# Side chains at the interface of a minibinder and a HIT protein

The surface covered by this minibinder, on a histidine triad (HIT) protein from Mycoplasmatota, took in the target's N-terminal helix and neighbouring loops. It was a largely hydrophobic patch, rich in isoleucine, with acidic side chains nearby.

Target sequence: MTIFEQIINREIPAYIIYEDDLVISFLDISQVTKGHTLVVTKKVYKDIFEIPEETLKHLIAVTKHISEAINKALKPEGINLLNNNGETAGQEVMHYHMHIIPRYQKNDVIFKFTNNIDSTKKEEYEKRANVIRAAL

Starting binder, 83 residues: SEAERMVRKLERAVEKLLTPEEQKYVEIYPNGKAEDGKTIIIIKAGTGLNWARFRYLLRILAFWAEREGFSAEVVRVPGFVKQ

The binder's helix 1 lay against the target's N-terminal region, around Gln6. Its helix 3 covered target Ile3, Ile12, Pro13, Tyr15 and Ile29 and reached the acidic Asp28 and Glu92.

The effect of each substitution was inferred from a predicted interface, so structures and outcomes alike were computed, not measured. Each variant carried one substitution in the binder and was compared with the baseline, the best design up to that point.

## Helix 3 and the hydrophobic patch

What Leu61Pro did to predicted binding was weaken it. Leu61, in helix 3, had only grazed target Ile12, and the proline variant could not be placed on the target with confidence. Proline lacks the backbone NH needed for helical hydrogen bonding, so it may have distorted the helix that supplied most of the interface.

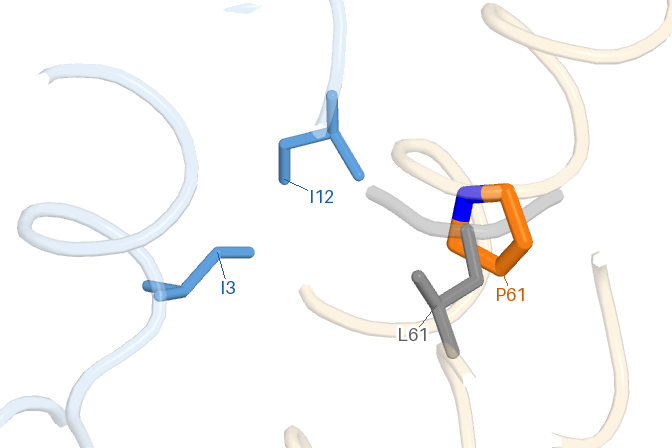
Leu61Pro is shown with the old side chain in gray, the new one in orange, and target Ile3 and Ile12 in blue. In every panel, a dashed line is a polar contact in that particular model; some don't hold up in repeat predictions, and the text doesn't count them.

When Phe63Gln was applied, contact with the target was predicted to weaken. The phenylalanine ring had rested against target Tyr15 and Ile29, whereas glutamine gave no reliable complex. A flexible, polar amide was probably a poor replacement for a broad nonpolar face between an aromatic and an aliphatic side chain.

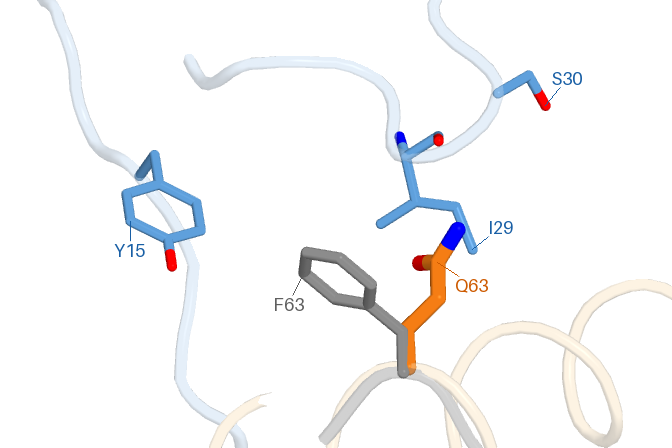
Phe63Gln is laid onto the earlier design's pose, beside target Tyr15, Ile29 and Ser30.

The Leu61Val variant's modelled grip on the target was looser than the baseline's. Leucine's marginal contact with target Ile12 gave way to an uncertain binding position. Valine is also hydrophobic, but it is shorter and branches next to the backbone, which suggested that nonpolar character alone was not enough here.

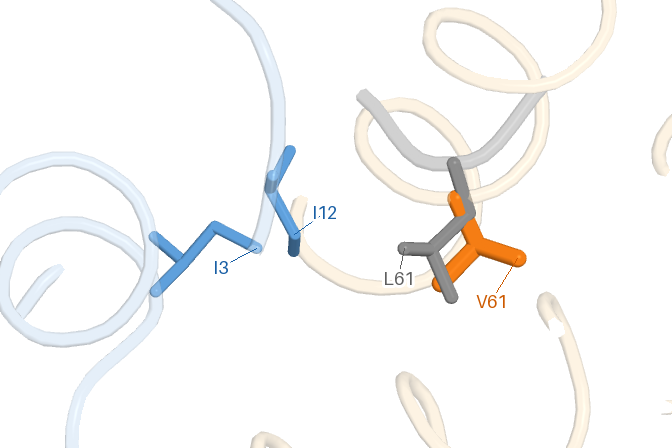
Leu61Val is superimposed on the earlier design's pose, with target Ile3 and Ile12.

Carrying Ile60Asp, the binder was expected to attach less firmly. Ile60 had packed against target Ile3 and Ile29, and no dependable arrangement emerged with aspartate. Burying a carboxylate between these side chains would strip it of water without offering a polar partner, a likely reason for the loss.

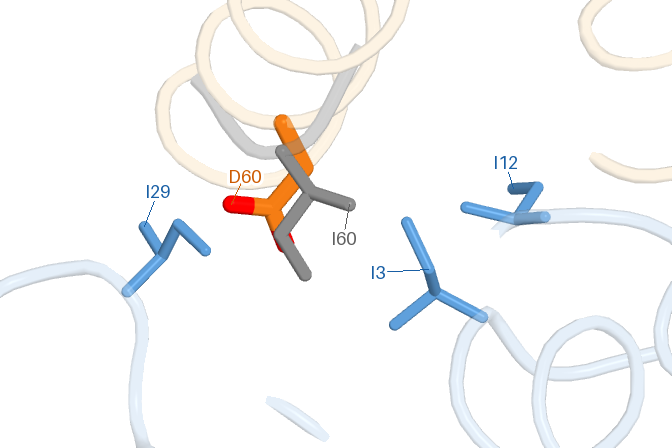
Ile60Asp is shown with target Ile3, Ile12 and Ile29.

With Trp64Tyr, the binder was impaired in predicted binding relative to the baseline. Tryptophan had covered target Ile12 and Pro13, while the tyrosine variant's placement was doubtful. Aromatic rings often stack well on proline, but tyrosine's single ring may have been too small to span the surface beneath the indole.

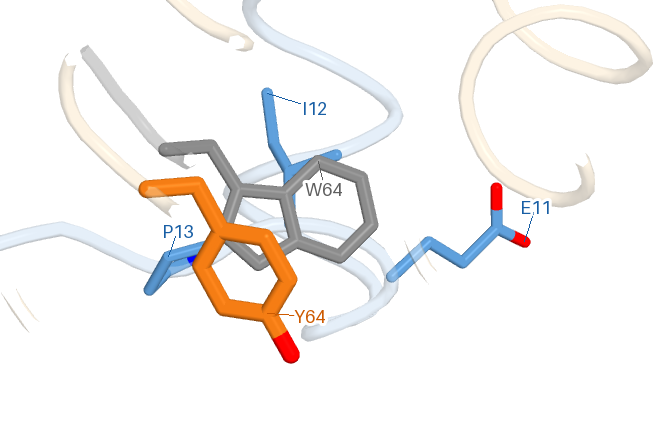
Trp64Tyr appears beside target Glu11, Ile12 and Pro13.

The computed effect of Leu57Val was to weaken binding. Leu57, earlier in helix 3, had just brushed target Ile3, and the variant yielded no trustworthy complex. So small a contact explained little, although valine's branched shape may have sat poorly in this turn of the helix.

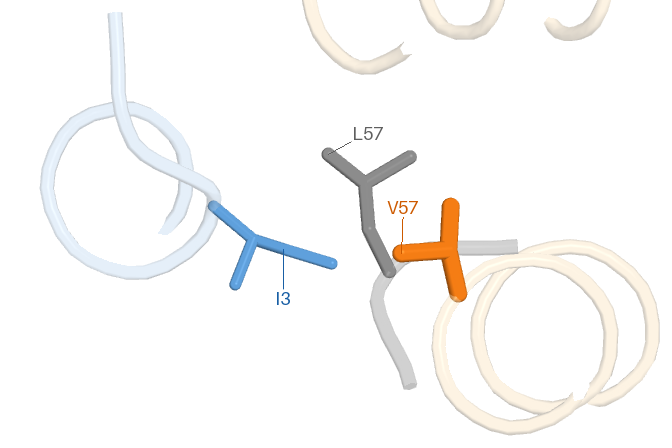
Leu57Val is drawn with target Ile3.

When Leu61Lys was introduced, the modelled association weakened. Where leucine had lightly touched target Ile12, lysine left the binder without a well-defined position. Lysine is comfortable in helices, so the cost more plausibly came from adding a charge near nonpolar residues or from losing leucine's shape.

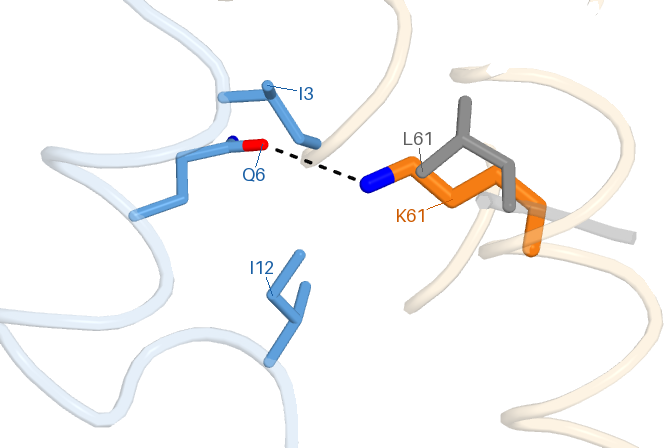
Leu61Lys is shown with target Ile3, Gln6 and Ile12.

## Around the target's N-terminal helix

The Lys16Gln variant's predicted grip was about as tight as before. Lys16, in helix 1, had packed against target Met1 and Gln6 and formed a salt bridge with Glu11. Glutamine exchanged these contacts for a hydrogen bond to Gln6. The trade appeared roughly even, perhaps because water competes for surface charges, and the baseline kept its lysine.

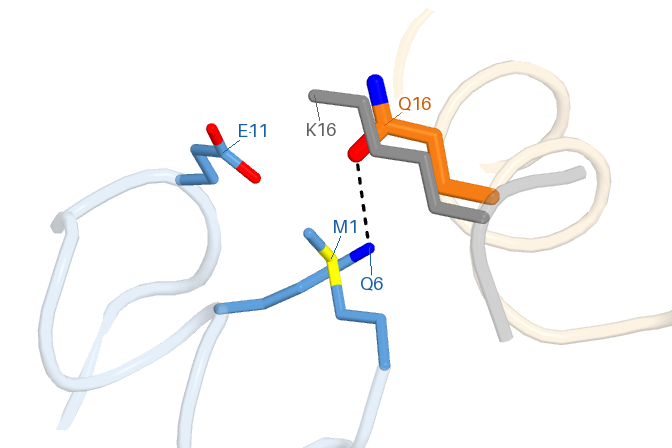
Lys16Gln appears with target Met1, Gln6 and Glu11.

Carrying Leu61Ile in helix 3, the binder was predicted to hold the target less firmly. Its position became uncertain, although isoleucine differs from leucine only in where it branches. Leucine's faint contact with target Ile12 hardly accounted for this, so its exact shape may have mattered for packing within the binder.

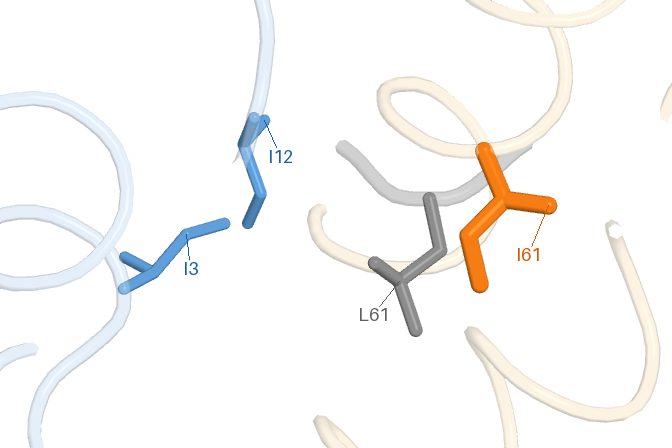
Leu61Ile is drawn beside target Ile3 and Ile12.

With Leu17Ala, the binder was greatly improved in computed binding over the baseline. Leu17, in helix 1, had pressed against target Thr2, Ile3 and Gln6, whereas alanine only skimmed Met1 and Gln6. Meanwhile, binder Arg55 gained packing against target Glu92, and binder Tyr56 against target Phe4. Removing bulk from one helix may have let the other settle more closely. This variant became the baseline.

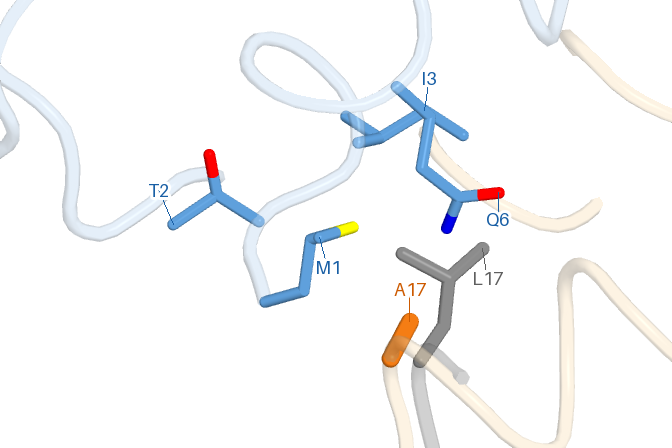
Leu17Ala is shown with target Met1, Thr2, Ile3 and Gln6.

What Ala13Phe did to predicted binding was weaken it severely. Ala13, one turn from position 17, had made a backbone hydrogen bond to target Gln6, and with phenylalanine no convincing complex remained. A backbone that close to the target probably left too little room for a large ring.

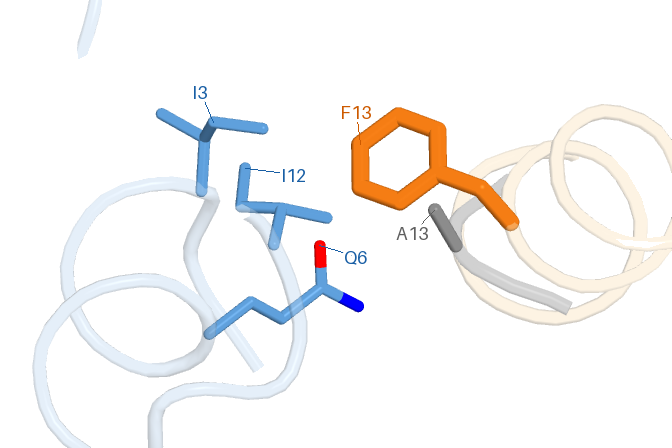
Ala13Phe appears with target Ile3, Gln6 and Ile12.

## Along helix 3, from target Pro13 to Asp28

When Arg67Leu was applied, contact with the target was expected to strengthen. Both side chains packed against target Pro13 and Tyr15, so the gain involved no new partner. Leucine may have suited these rings better because it offered a compact hydrocarbon surface without arginine's charge and flexibility. The substitution joined Leu17Ala in the baseline.

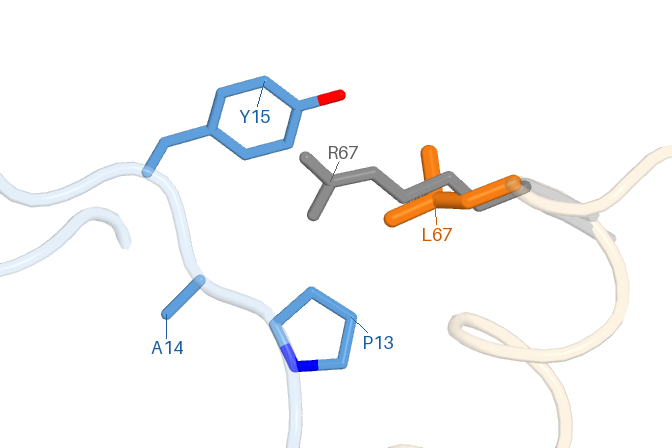
Arg67Leu is shown beside target Pro13, Ala14 and Tyr15.

The Trp64Leu variant's modelled grip was far looser than before. Tryptophan had lain across target Ile12 and Pro13, and with leucine the binder could not be positioned reliably. Since neither a smaller aromatic nor an aliphatic side chain had stood in for it, the breadth of the indole seemed to matter.

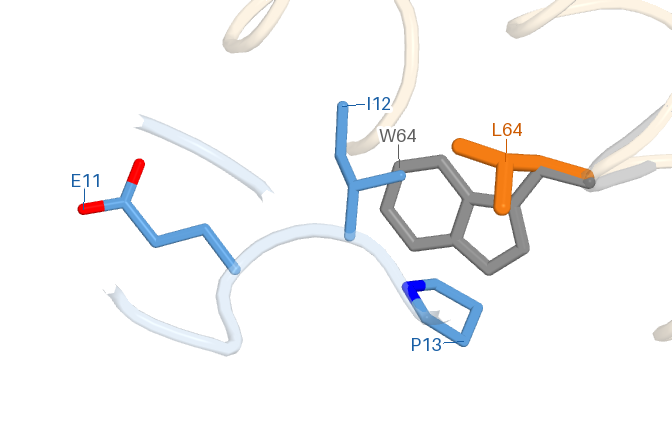
Trp64Leu is drawn with target Glu11, Ile12 and Pro13.

Carrying Ile60Asp, this time alongside Ala17 and Leu67, the binder was predicted to attach much less firmly. Isoleucine's packing against target Ile3 and Ile29 again gave way to an unresolved complex. The gains elsewhere apparently could not offset a charge in the middle of the hydrophobic patch.

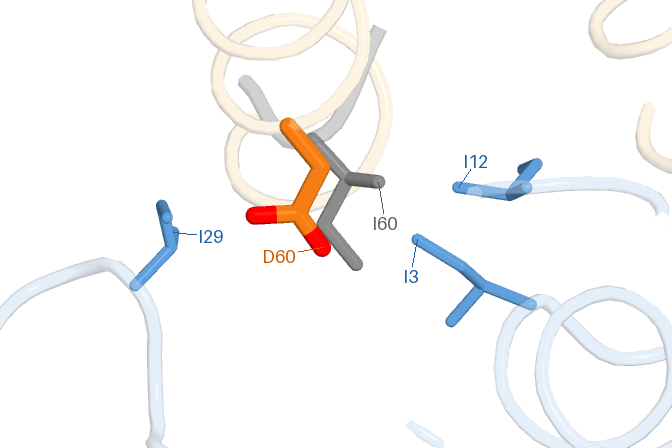
Ile60Asp appears among target Ile3, Ile12 and Ile29.

With Tyr56Lys, the binder was essentially unchanged in predicted binding relative to the baseline. Tyrosine had packed against target Phe4, Asp28 and Ile29 and hydrogen-bonded to Asp28. Lysine instead formed a salt bridge with Asp28 and leaned on Val93. The charge pairing plausibly made up for the lost ring contacts, and Tyr56 was retained.

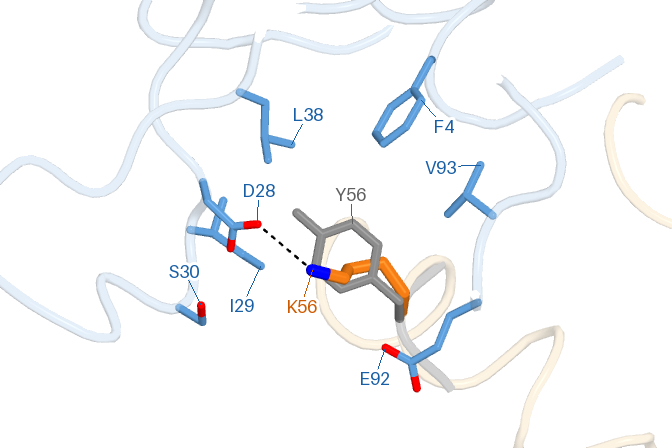
Tyr56Lys is shown with target residues including Phe4, Asp28, Ile29 and Val93.

The computed effect of Leu61Arg was to weaken binding sharply. In this baseline, leucine lay just within reach of target Ile3 and Ile12, and arginine left the binding arrangement in doubt. A long, charged side chain probably could not reproduce leucine's fit, which even its close chemical relatives had seemed unable to match.

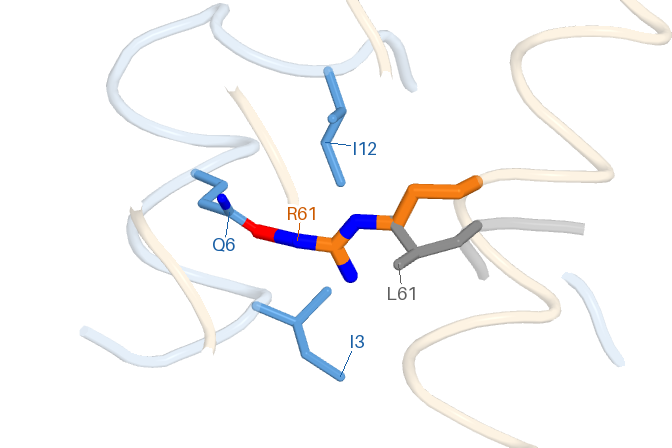
Leu61Arg is drawn with target Ile3, Gln6 and Ile12.

When Leu57Asp was introduced, the modelled association strengthened. Leucine by now packed against target Ile3, and aspartate did the same, while binder Tyr56 gained packing against target Glu92. These contacts did not explain why an acid was favored beside an isoleucine. A small shift of helix 3 was possible, but shortening alone was a doubtful cause, since valine had fared worse here in the starting design. Asp57 was carried forward.

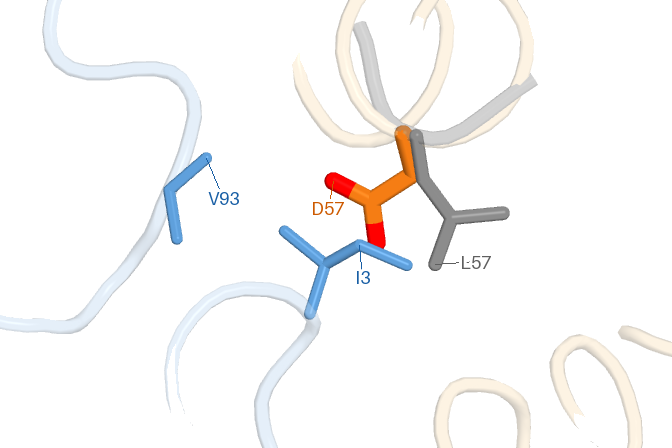
Leu57Asp appears with target Ile3 and Val93.

## Beside target Gln6 and Ile29

The Ala13Leu variant's predicted grip was much looser than the baseline's. Leucine kept the backbone hydrogen bond to target Gln6 and added packing against Gln6 and Ile12, and binder Ile60 also reached Ile12. However, binder Lys16, Trp64 and Leu67 lost their packing against target Gln6, Ile12 and Pro13, respectively. The extra bulk seemed to act as a wedge, making local contacts at the expense of others.

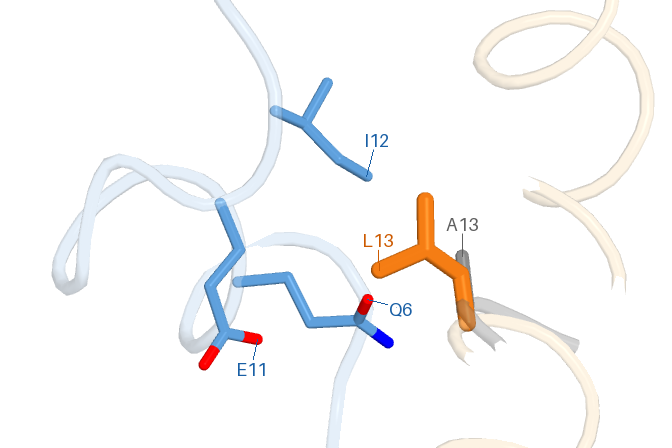
Ala13Leu is shown with target Gln6, Glu11 and Ile12.

Carrying Arg59Pro, the binder was expected to attach less firmly. Either residue only grazed target Ile29, and the contact changes lay elsewhere. Binder Ala52 gained packing against target Glu92, but binder Lys16 lost its backbone hydrogen bond with target Met1, and binder Arg53 and Tyr56 lost packing against target Met94 and Asp28, respectively. Proline may have bent helix 3 enough to disturb distant contacts, and Arg59 stayed.

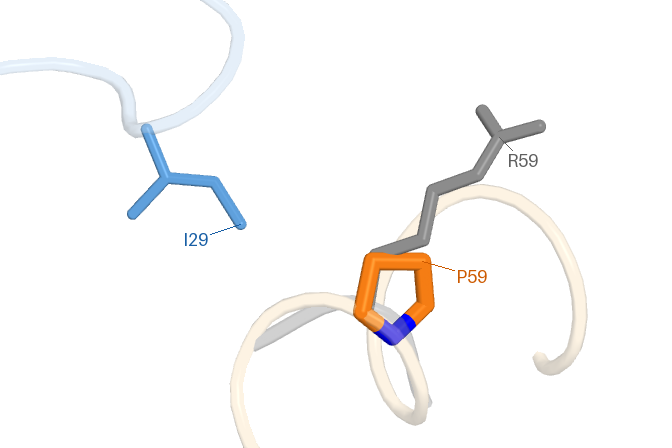
Arg59Pro is drawn beside target Ile29.

## The interface as a whole

The best design combined Leu17Ala, Leu57Asp and Arg67Leu. Its interface was modelled with confidence, and its predicted binding was far better than that of the starting design.

Final binder: SEAERMVRKLERAVEKALTPEEQKYVEIYPNGKAEDGKTIIIIKAGTGLNWARFRYDLRILAFWAELEGFSAEVVRVPGFVKQ

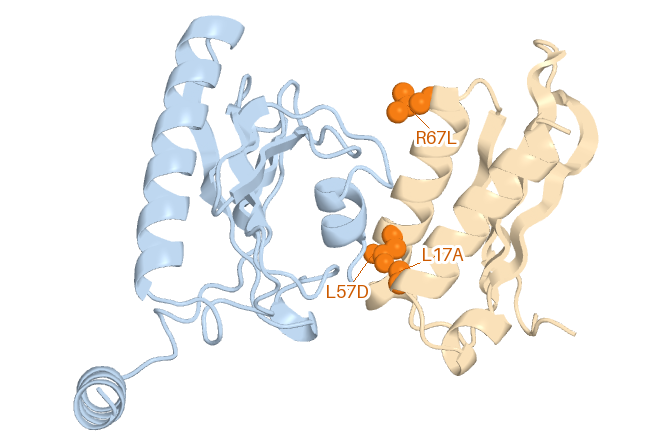
The final complex is shown with the target in pale blue, the binder in pale orange, and the side chains that differ from the start as orange spheres.

The predictions favored a nonpolar face on the binder's helix 3: Ile60 against target Ile3 and Ile29, Phe63 against Tyr15 and Ile29, the broad Trp64 over Ile12 and Pro13, and leucine at position 67 against Pro13 and Tyr15. Leucine was also preferred to every alternative tried at position 61, despite its scant contact with the target.

Toward the start of that helix, the favored chemistry was more polar. Position 56 accepted tyrosine or lysine, each able to engage target Asp28, and position 57 favored aspartate. Binder Arg55 paired with target Glu92, binder Arg53 rested on target Met94, and the binder's loop residue Asn50 hydrogen-bonded to target Glu87, although these positions were never varied. On helix 1, the predictions favored small side chains at 13 and 17 and accepted either lysine or glutamine at 16.

The changes to avoid, by these predictions, were bulk at 13 or 17, an acid at 60, a polar amide at 63, a smaller side chain at 64, valine at 57, replacement of Leu61, and proline in the middle of helix 3.